# Antibody substitutions at the surface of a CsbD-like protein

The target was a CsbD-like domain-containing protein from Chloroflexota, possibly one domain of a longer chain.

Target sequence: MNYDILRDKWDQVQGELMKWWERLNDDDLQRIDGSSDELARLLQERYGYSQQEALFQIDEFLEKTEAKLHLLQQQR

The site was mostly helical, with acidic residues such as D37, E53, D59, E60, E63 and E66 around hydrophobic L55, F56, I58 and L62. Loop residues D4 and G48 to S50 completed it. The binder was an antibody Fv.

Starting design: VH: QVQLVQSGAEVKKPGSSVKVSCKASGGSFRHSVIIWVRQAPGQGLEWMGRIVPRLGLINYAQKFQGRVTITADKSTTTAYMELSSLRSEDTAVYYCARNDLRKLISYFEDWGQGTLVTVSS VL: DIQMTQSPSTLSASVGDRVTITCRASQSVRDDLAWYQQKPGKAPKLLIYKASSLQSGVPSRFSGSGSGTEFTLTISSLQPDDFATYYCQQSRTDSITFGQGTKLEIK

In silico complex, binder last:
């Protein structure tokens, strides 16, 4: 199975998805289940993105959400 | 201006493996989307797989699943495609192609020169 | 996988002709469709992206149209440099596919 950075971080970041993408719902989160490929497909369906734009959006989400979570962990 | 330079032509025996390199220069390797495409003599283009090094994502064409391995080395800005269990029908020119994830362009504008791999007894 | 079918497979035409090549997808790819030109012994060259956007440096006699499952590449006035093989390619999914190609030959 190929490495997928979204799957690796899913438990930490899944709560932020619907804040970033308002057109996603709870059923969508269950479908994604940490798969970057599934998230990309949903972003294409709901926002009309190209495949490459969807991948770029996922990268931005992970970078910014990771930075937020990393900062909170340092404060513990 | 991105240049993709591939390794040289190879002659291989059936049952062996080949690993083709694709060195990128003149652009950001970190944000690359790289595909591998092959073309058998007189035939059309056939996608083999894609790597997005920044996300750690690799996708393979179903036809090649289990025989192809695509990797990237950020320190040398080089992508690799390895095809195992070679057969005569794997004789083809192998291309790498690239685009930049940040351009939001879904299609491949930079192509390597191609690497002829000949599989014969 | 989304299958891409081009027609015709071979097209004979003369300099100055208007030519149209079609590409059909087995399911909708919206506008995630590109056209490439390839000459013998050379790598493919991107002509059109997003179904209808002309790549930088490509002559304006090339145009693309369509969405969903039906797409066309049109050359408005064929030039000697345009004799080549043309491929459509979808990137709607993470499994990229090409059409089988259309060879444009001098009549």
């Amino acid at each position: 199975m190929n490495y997928d950075i979204l799957r690796d971080k899913w438990d930490q970041v899944q709560g932020e998805l619907m804040k970033w993408w308002e057109r996603l719902n709870d059923d969508d989160l269950q479908r994604i289940d940490g798969s970057s490929d599934e998230l990309a497909r949903l972003l294409q369906e709901r926002y009309g993105y190209s495949q490459q734009e969807a991948l770029f959006q996922i990268d931005e989400f992970l970078e910014k959400t990771e930075a937020k979570l990393h900062l909170l962990q340092q404060q513990r | 201006q991105v240049q993709l330079v591939q390794s040289g032509a190879e002659v291989k025996k059936p049952g062996s493996s080949v690993k083709v390199s694709c060195k990128a220069s003149g652009g950001s390797f970190r944000h690359s989307v790289i595909i591998w495409v092959r073309q058998a003599p007189g035939q059309g283009l056939e996608w083999m797989g894609r790597i997005v090094p920044r996300l750690g994502l690799i996708n393979y064409a179903q036809k090649f699943q289990g025989r192809v391995t695509i990797t990237a080395d950020k320190s040398t800005t080089t992508a690799y495609m390895e095809l195992s269990s070679l057969r005569s029908e794997d004789t083809a020119v192998y291309y790498c192609a690239r685009n930049d994830l940040r351009k939001l362009i879904s299609y491949f504008e930079d192509w390597g020169q191609g690497t002829l791999v000949t599989v014969s007894s | 996988d989304i299958q891409m079918t081009q027609s015709p497979s071979t097209l004979s035409a003369s300099v100055g002709d208007r030519v149209t090549i079609t590409c059909r997808a087995s399911q909708s790819v919206r506008d995630d469709l590109a056209w490439y030109q390839q000459k013998p012994g050379k790598a493919p060259k991107l002509l059109i992206y997003k179904a209808s956007s002309l790549q930088s440096g490509v002559p304006s006699r090339f145009s693309g149209s369509g969405s969903g499952t039906e797409f066309t590449l049109t050359i408005s006035s064929l030039q000697p440099d345009d004799f080549a093989t043309y491929y459509c390619q979808q990137s709607r999914t993470d499994s990229i596919t090409f059409g089988q190609g259309t060879k444009l030959e001098i009549k």

H: and L: mark the binder's heavy and light chains, each numbered sequentially, and unprefixed residues belong to the target. Each round modified the parent, meaning the best design so far. All structures and outcomes were computed, not measured.

## Round 1: H:H31K + H:G56P + L:R92Y

The H:H31K + H:G56P + L:R92Y variant was predicted to bind more tightly than the starting design and became the parent. In CDR-H1, lysine formed salt bridges with D59 and E63, where histidine had made no steady contact. In CDR-H2, glycine had only grazed Y3, while proline packed against D4 and hydrogen-bonded through its backbone to S36. In CDR-L3, tyrosine traded arginine's bond to Y49 for packing against S50 and a backbone bond with Q51. Any of these could have contributed.

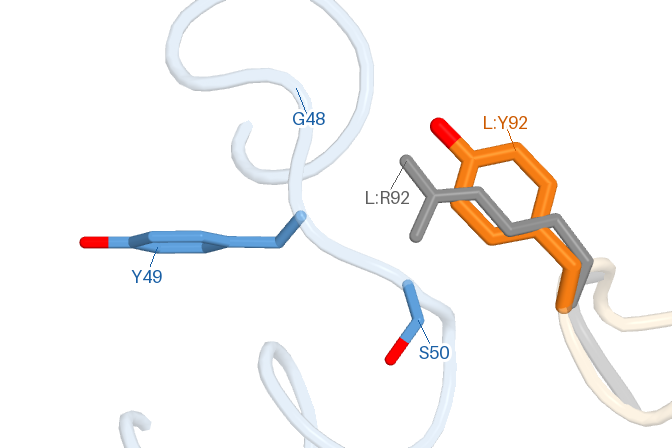
L:R92Y near G48, Y49 and S50, with the old binder overlaid on the new pose (old side chain gray, new orange, target residues blue). Here and below, any dashes link polar atoms that lie close in one sampled model; only those that persist from model to model count as bonds in the text.

## Round 2: L:S91N

L:S91N brought a predicted gain in binding and was carried forward. The CDR-L3 serine had brushed Q51, and asparagine made no steady contact. Elsewhere, H:L55 gained a backbone bond to S36, while H:R30 lost its salt bridges. The contacts offered no clear explanation.

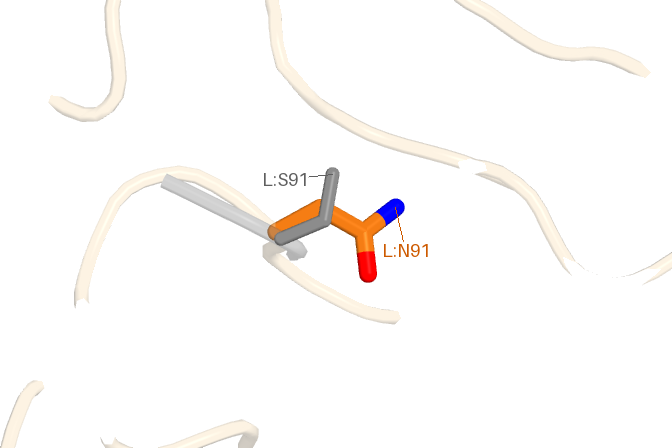
L:S91N, with no target residue close enough to draw.

## Round 3: H:N59H + H:R102T + L:T93G

Following H:N59H + H:R102T + L:T93G, predicted binding fell sharply, so the parent stayed. Histidine kept the CDR-H2 hydrogen bond to D37, and the other two positions touched the target only lightly before and after. However, the pose shifted, and H:R54 lost L62 and E66. No single substitution could be blamed.

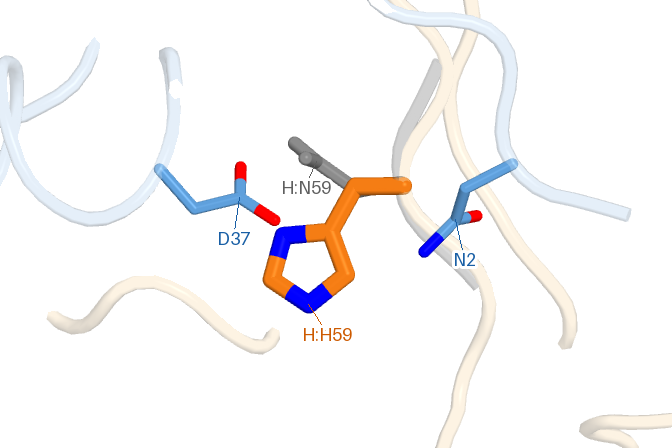
H:N59H near N2 and D37, with the old binder overlaid on the new pose.

## Round 4: H:L101P

The H:L101P variant was predicted to bind far less tightly and was dropped. This CDR-H3 leucine had packed against L55 and D59, and with proline the complex could not be modelled reliably. Proline's shorter reach and constrained backbone may have spoiled the loop's fit.

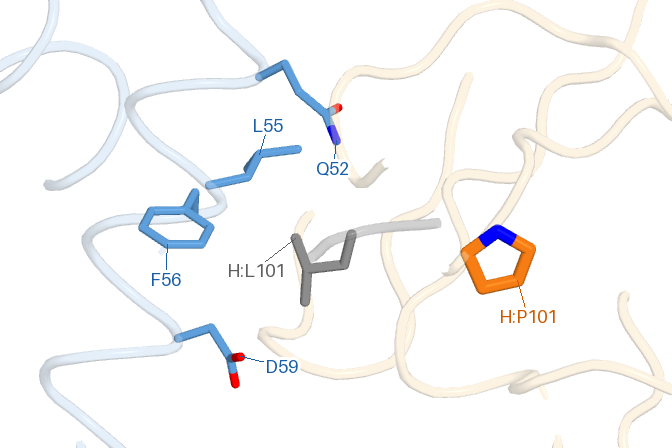
H:L101P near Q52, L55, F56 and D59, with the variant overlaid on the parent's pose.

## Round 5: H:R50Q

H:R50Q caused a large predicted loss and was discarded. The CDR-H2 arginine had lain against Q51, which glutamine hardly reached, and neighboring H:L55 and H:P56 lost contacts with S36, I58 and D4. Arginine's length or charge probably helped seat this loop.

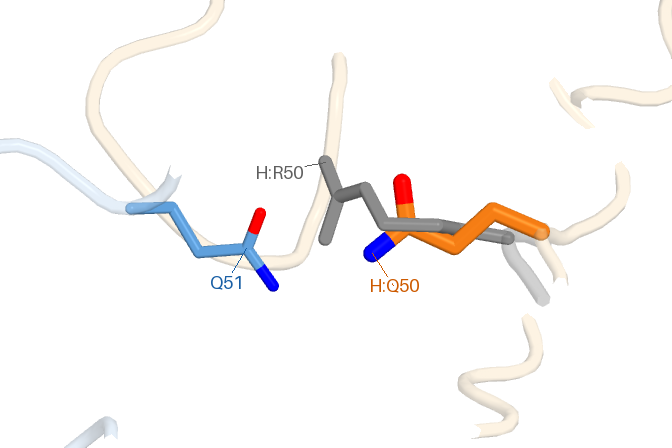
H:R50Q beside Q51.

## Round 6: H:R102H + L:R30K + L:Y92T

After H:R102H + L:R30K + L:Y92T, predicted binding was greatly reduced, leaving the parent in place. H:R102 had skimmed F56 and D59, L:R30 in CDR-L1 had paired with E53, and L:Y92 had engaged S50 and Q51. The variant had no dependable pose, so its contacts could not be compared.

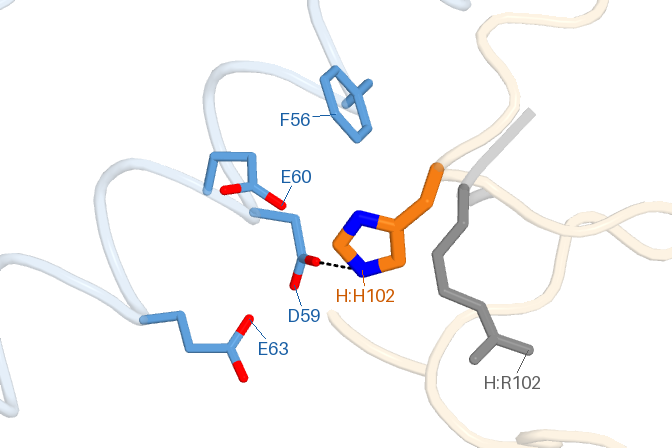
H:R102H near F56, D59, E60 and E63.

## Round 7: H:Y107G + L:S95P

The H:Y107G + L:S95P variant was predicted to bind more tightly and became the parent. Neither position, in CDR-H3 and CDR-L3 respectively, contacted the target steadily before or after. H:V33 now packed against L55, although H:K31 lost its packing against D59 and L:D94 its salt bridge with R41. The benefit may have come indirectly, through loop shape.

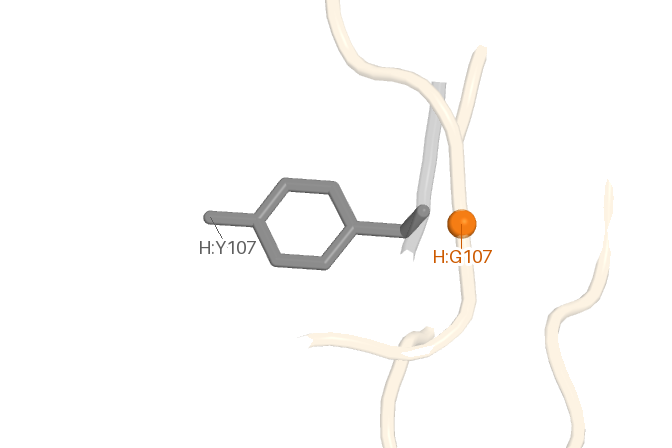
H:Y107G, with no target residue within drawing range.

## Round 8: H:N59K + H:L104R + L:R30G

H:N59K + H:L104R + L:R30G produced a large predicted loss and was set aside. Lysine turned the hydrogen bond with D37 into a salt bridge but sat near the like-charged R41. In CDR-H3, arginine paired with E53 and kept F56, but lost leucine's packing against Q52 and E53. Glycine removed the light chain's bridge to E53. New salt bridges were evidently no guarantee of improvement.

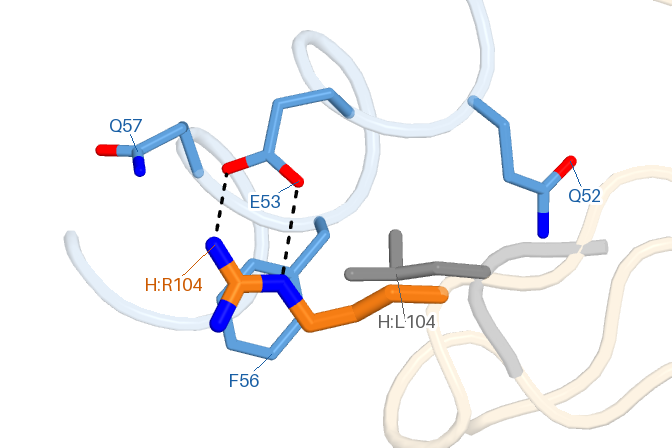
H:L104R near Q52, E53, F56 and Q57.

## Round 9: H:P56G + H:I58T + L:R30N

Following H:P56G + H:I58T + L:R30N, predicted binding dropped steeply, and the parent was kept. Glycine gave up proline's contacts with D4 and S36, and asparagine lost the salt bridge to E53. Threonine hydrogen-bonded to N2, where isoleucine had merely brushed D37, but this apparently could not compensate.

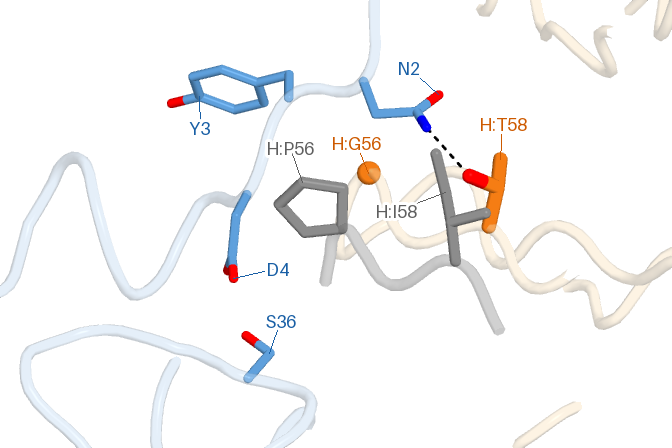
H:P56G and H:I58T near N2, Y3, D4 and S36.

## Round 10: H:V33L + L:R30D + L:D32Q

The H:V33L + L:R30D + L:D32Q variant was predicted to bind much less tightly and was dropped. Leucine still packed against L55, and glutamine made fuller contact with S50, but the pose shifted. Aspartate at L:30 abolished the bridge to E53, and its negative charge plausibly suited this acidic surface poorly.

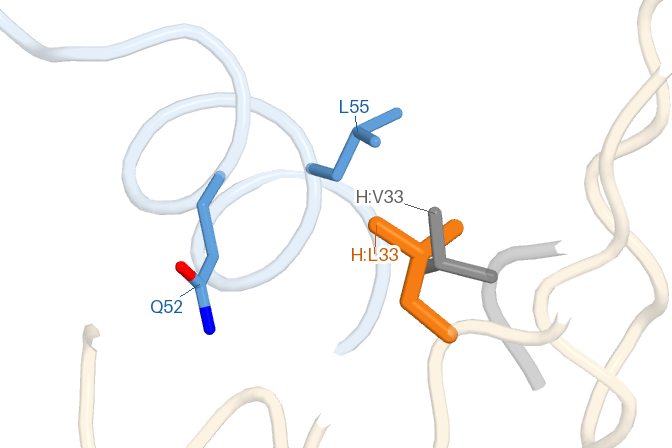
H:V33L beside Q52 and L55.

## Round 11: H:R50I + H:P56A

H:R50I + H:P56A gave a large predicted loss and was not retained. Isoleucine lost arginine's contact with Q51, consistent with the need for reach suggested in round 5. Alanine lay against Y3 instead of engaging D4 and S36. H:V33 and H:L57 also stopped packing against L55, suggesting a wider loosening.

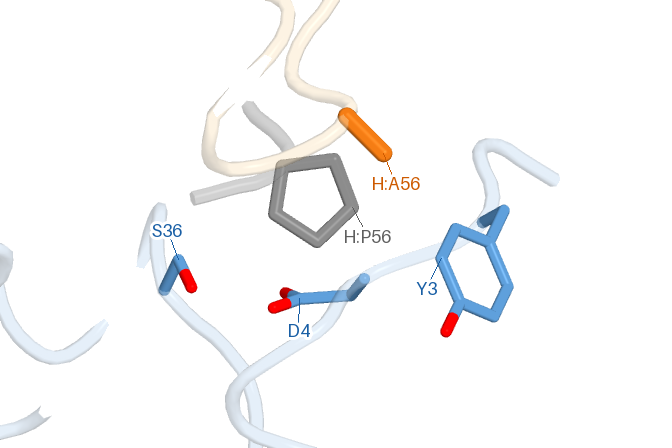
H:P56A near Y3, D4 and S36.

## Round 12: H:R102W + H:L104M

With H:R102W + H:L104M, predicted binding was greatly reduced, so the parent stood. In this parent, H:R102 both packed against F56 and formed salt bridges with D59 and E60, whereas tryptophan offered only the packing. Methionine kept leucine's contacts with E53 and F56 but lost Q52. Covering F56 appeared to be insufficient.

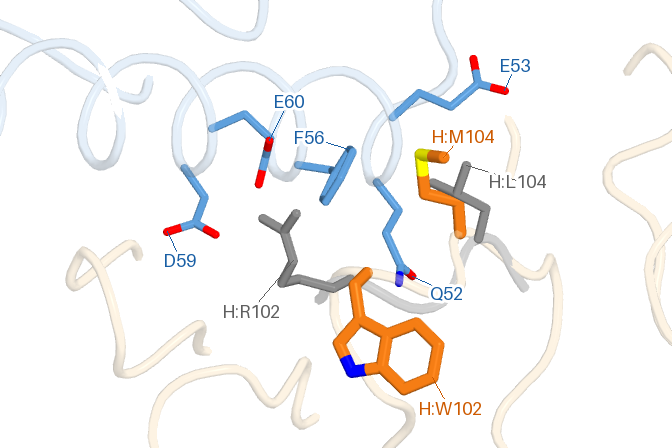
H:L104M and H:R102W near Q52, E53, F56, D59 and E60.

## Round 13: H:V33A

The H:V33A variant was predicted to bind far more weakly and was discarded. Alanine lost valine's packing against L55, while in CDR-H3, H:D100 lost its backbone bond to Q52 and H:L101 its contact with D59. Valine's small branched side chain probably both covered L55 and supported that loop.

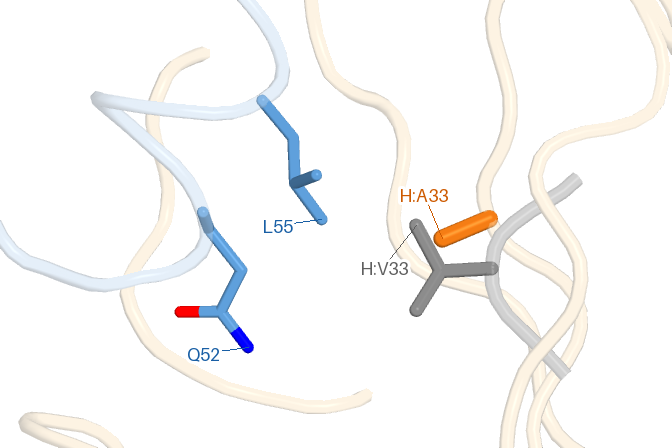
H:V33A beside Q52 and L55.

## Round 14: H:L101F + L:D32M + L:D94N

H:L101F + L:D32M + L:D94N led to a predicted loss and was not carried forward. Phenylalanine added F56 to leucine's contacts, and light touches became packing against S50 for methionine and a hydrogen bond to Q51 for asparagine. Yet H:V33 lost L55, and H:L55 lost I58. The local gains may have come at the expense of the overall fit.

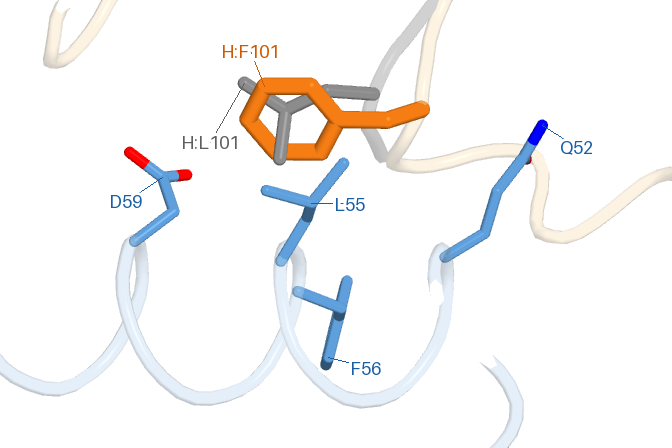
H:L101F near Q52, L55, F56 and D59.

## Round 15: H:R30G + H:V33H + H:R54K

Following H:R30G + H:V33H + H:R54K, predicted binding fell heavily, and the parent remained. Glycine lost only a glancing contact with E66, and histidine kept L55 while bonding to Q52. H:R54 in CDR-H2 had bridged D59, E63 and E66 and packed against L62, but lysine held only E63. Arginine's broad guanidinium group can engage several carboxylates, making this a plausible, though not isolated, cause.

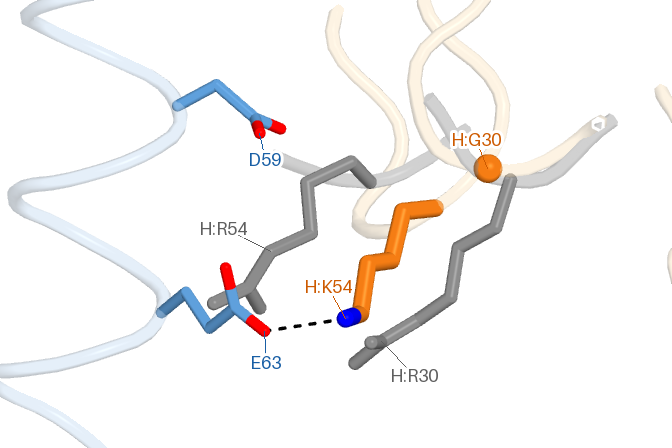
H:R54K and H:R30G near D59 and E63, with the old binder overlaid on the new pose.

## Round 16: H:P56G + L:P95S

The H:P56G + L:P95S variant was predicted to bind less tightly and was dropped. Both substitutions restored starting residues. Glycine again gave up the packing against D4 and the bond to S36, while L:95 made no steady contact either way. Losing proline's rigidity in either loop could have mattered.

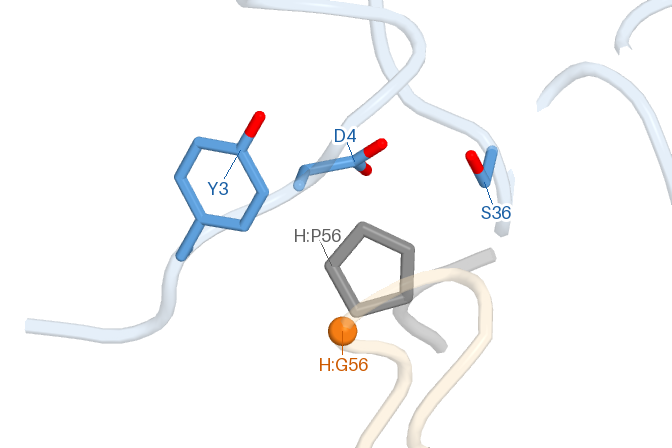
H:P56G near Y3, D4 and S36.

## The best design

The round 7 design was best overall, carrying H:H31K + H:G56P + H:Y107G + L:S91N + L:R92Y + L:S95P. It was predicted to bind far more tightly than the start, with a confidently modelled interface.

Final design: VH: QVQLVQSGAEVKKPGSSVKVSCKASGGSFRKSVIIWVRQAPGQGLEWMGRIVPRLPLINYAQKFQGRVTITADKSTTTAYMELSSLRSEDTAVYYCARNDLRKLISGFEDWGQGTLVTVSS VL: DIQMTQSPSTLSASVGDRVTITCRASQSVRDDLAWYQQKPGKAPKLLIYKASSLQSGVPSRFSGSGSGTEFTLTISSLQPDDFATYYCQQNYTDPITFGQGTKLEIK

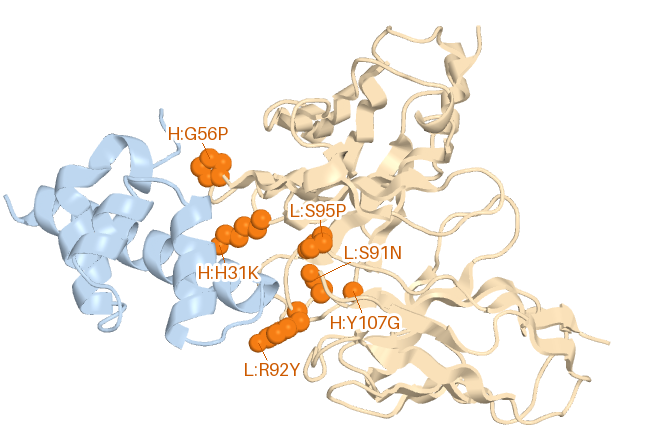
The final complex, with the target pale blue, the binder pale orange and side chains that differ from the start as orange spheres.

## What the predictions favor

The predictions favor long, positively charged side chains facing the acidic surface: H:K31 and H:R54 at D59 and E63, H:R102 at D59 and E60, and L:R30 at E53. Around L55 and F56 they favor closely fitting aliphatic residues, namely H:V33, H:L57, H:L101 and H:L104. The remaining supports are H:R50 against Q51, H:P56 at D4 and S36, H:N59 bonded to D37, L:Y92 along S50 and Q51, and hydrogen bonds from CDR-H3 to Q52.

The clearest substitutions to avoid, each tested alone, are alanine at H:33, glutamine at H:50 and proline at H:101. Grouped substitutions argue less directly against replacing H:R54, H:P56, H:R102 or L:R30. Added contacts did not reliably help when established ones were lost, and positions without steady target contact could still change predicted binding.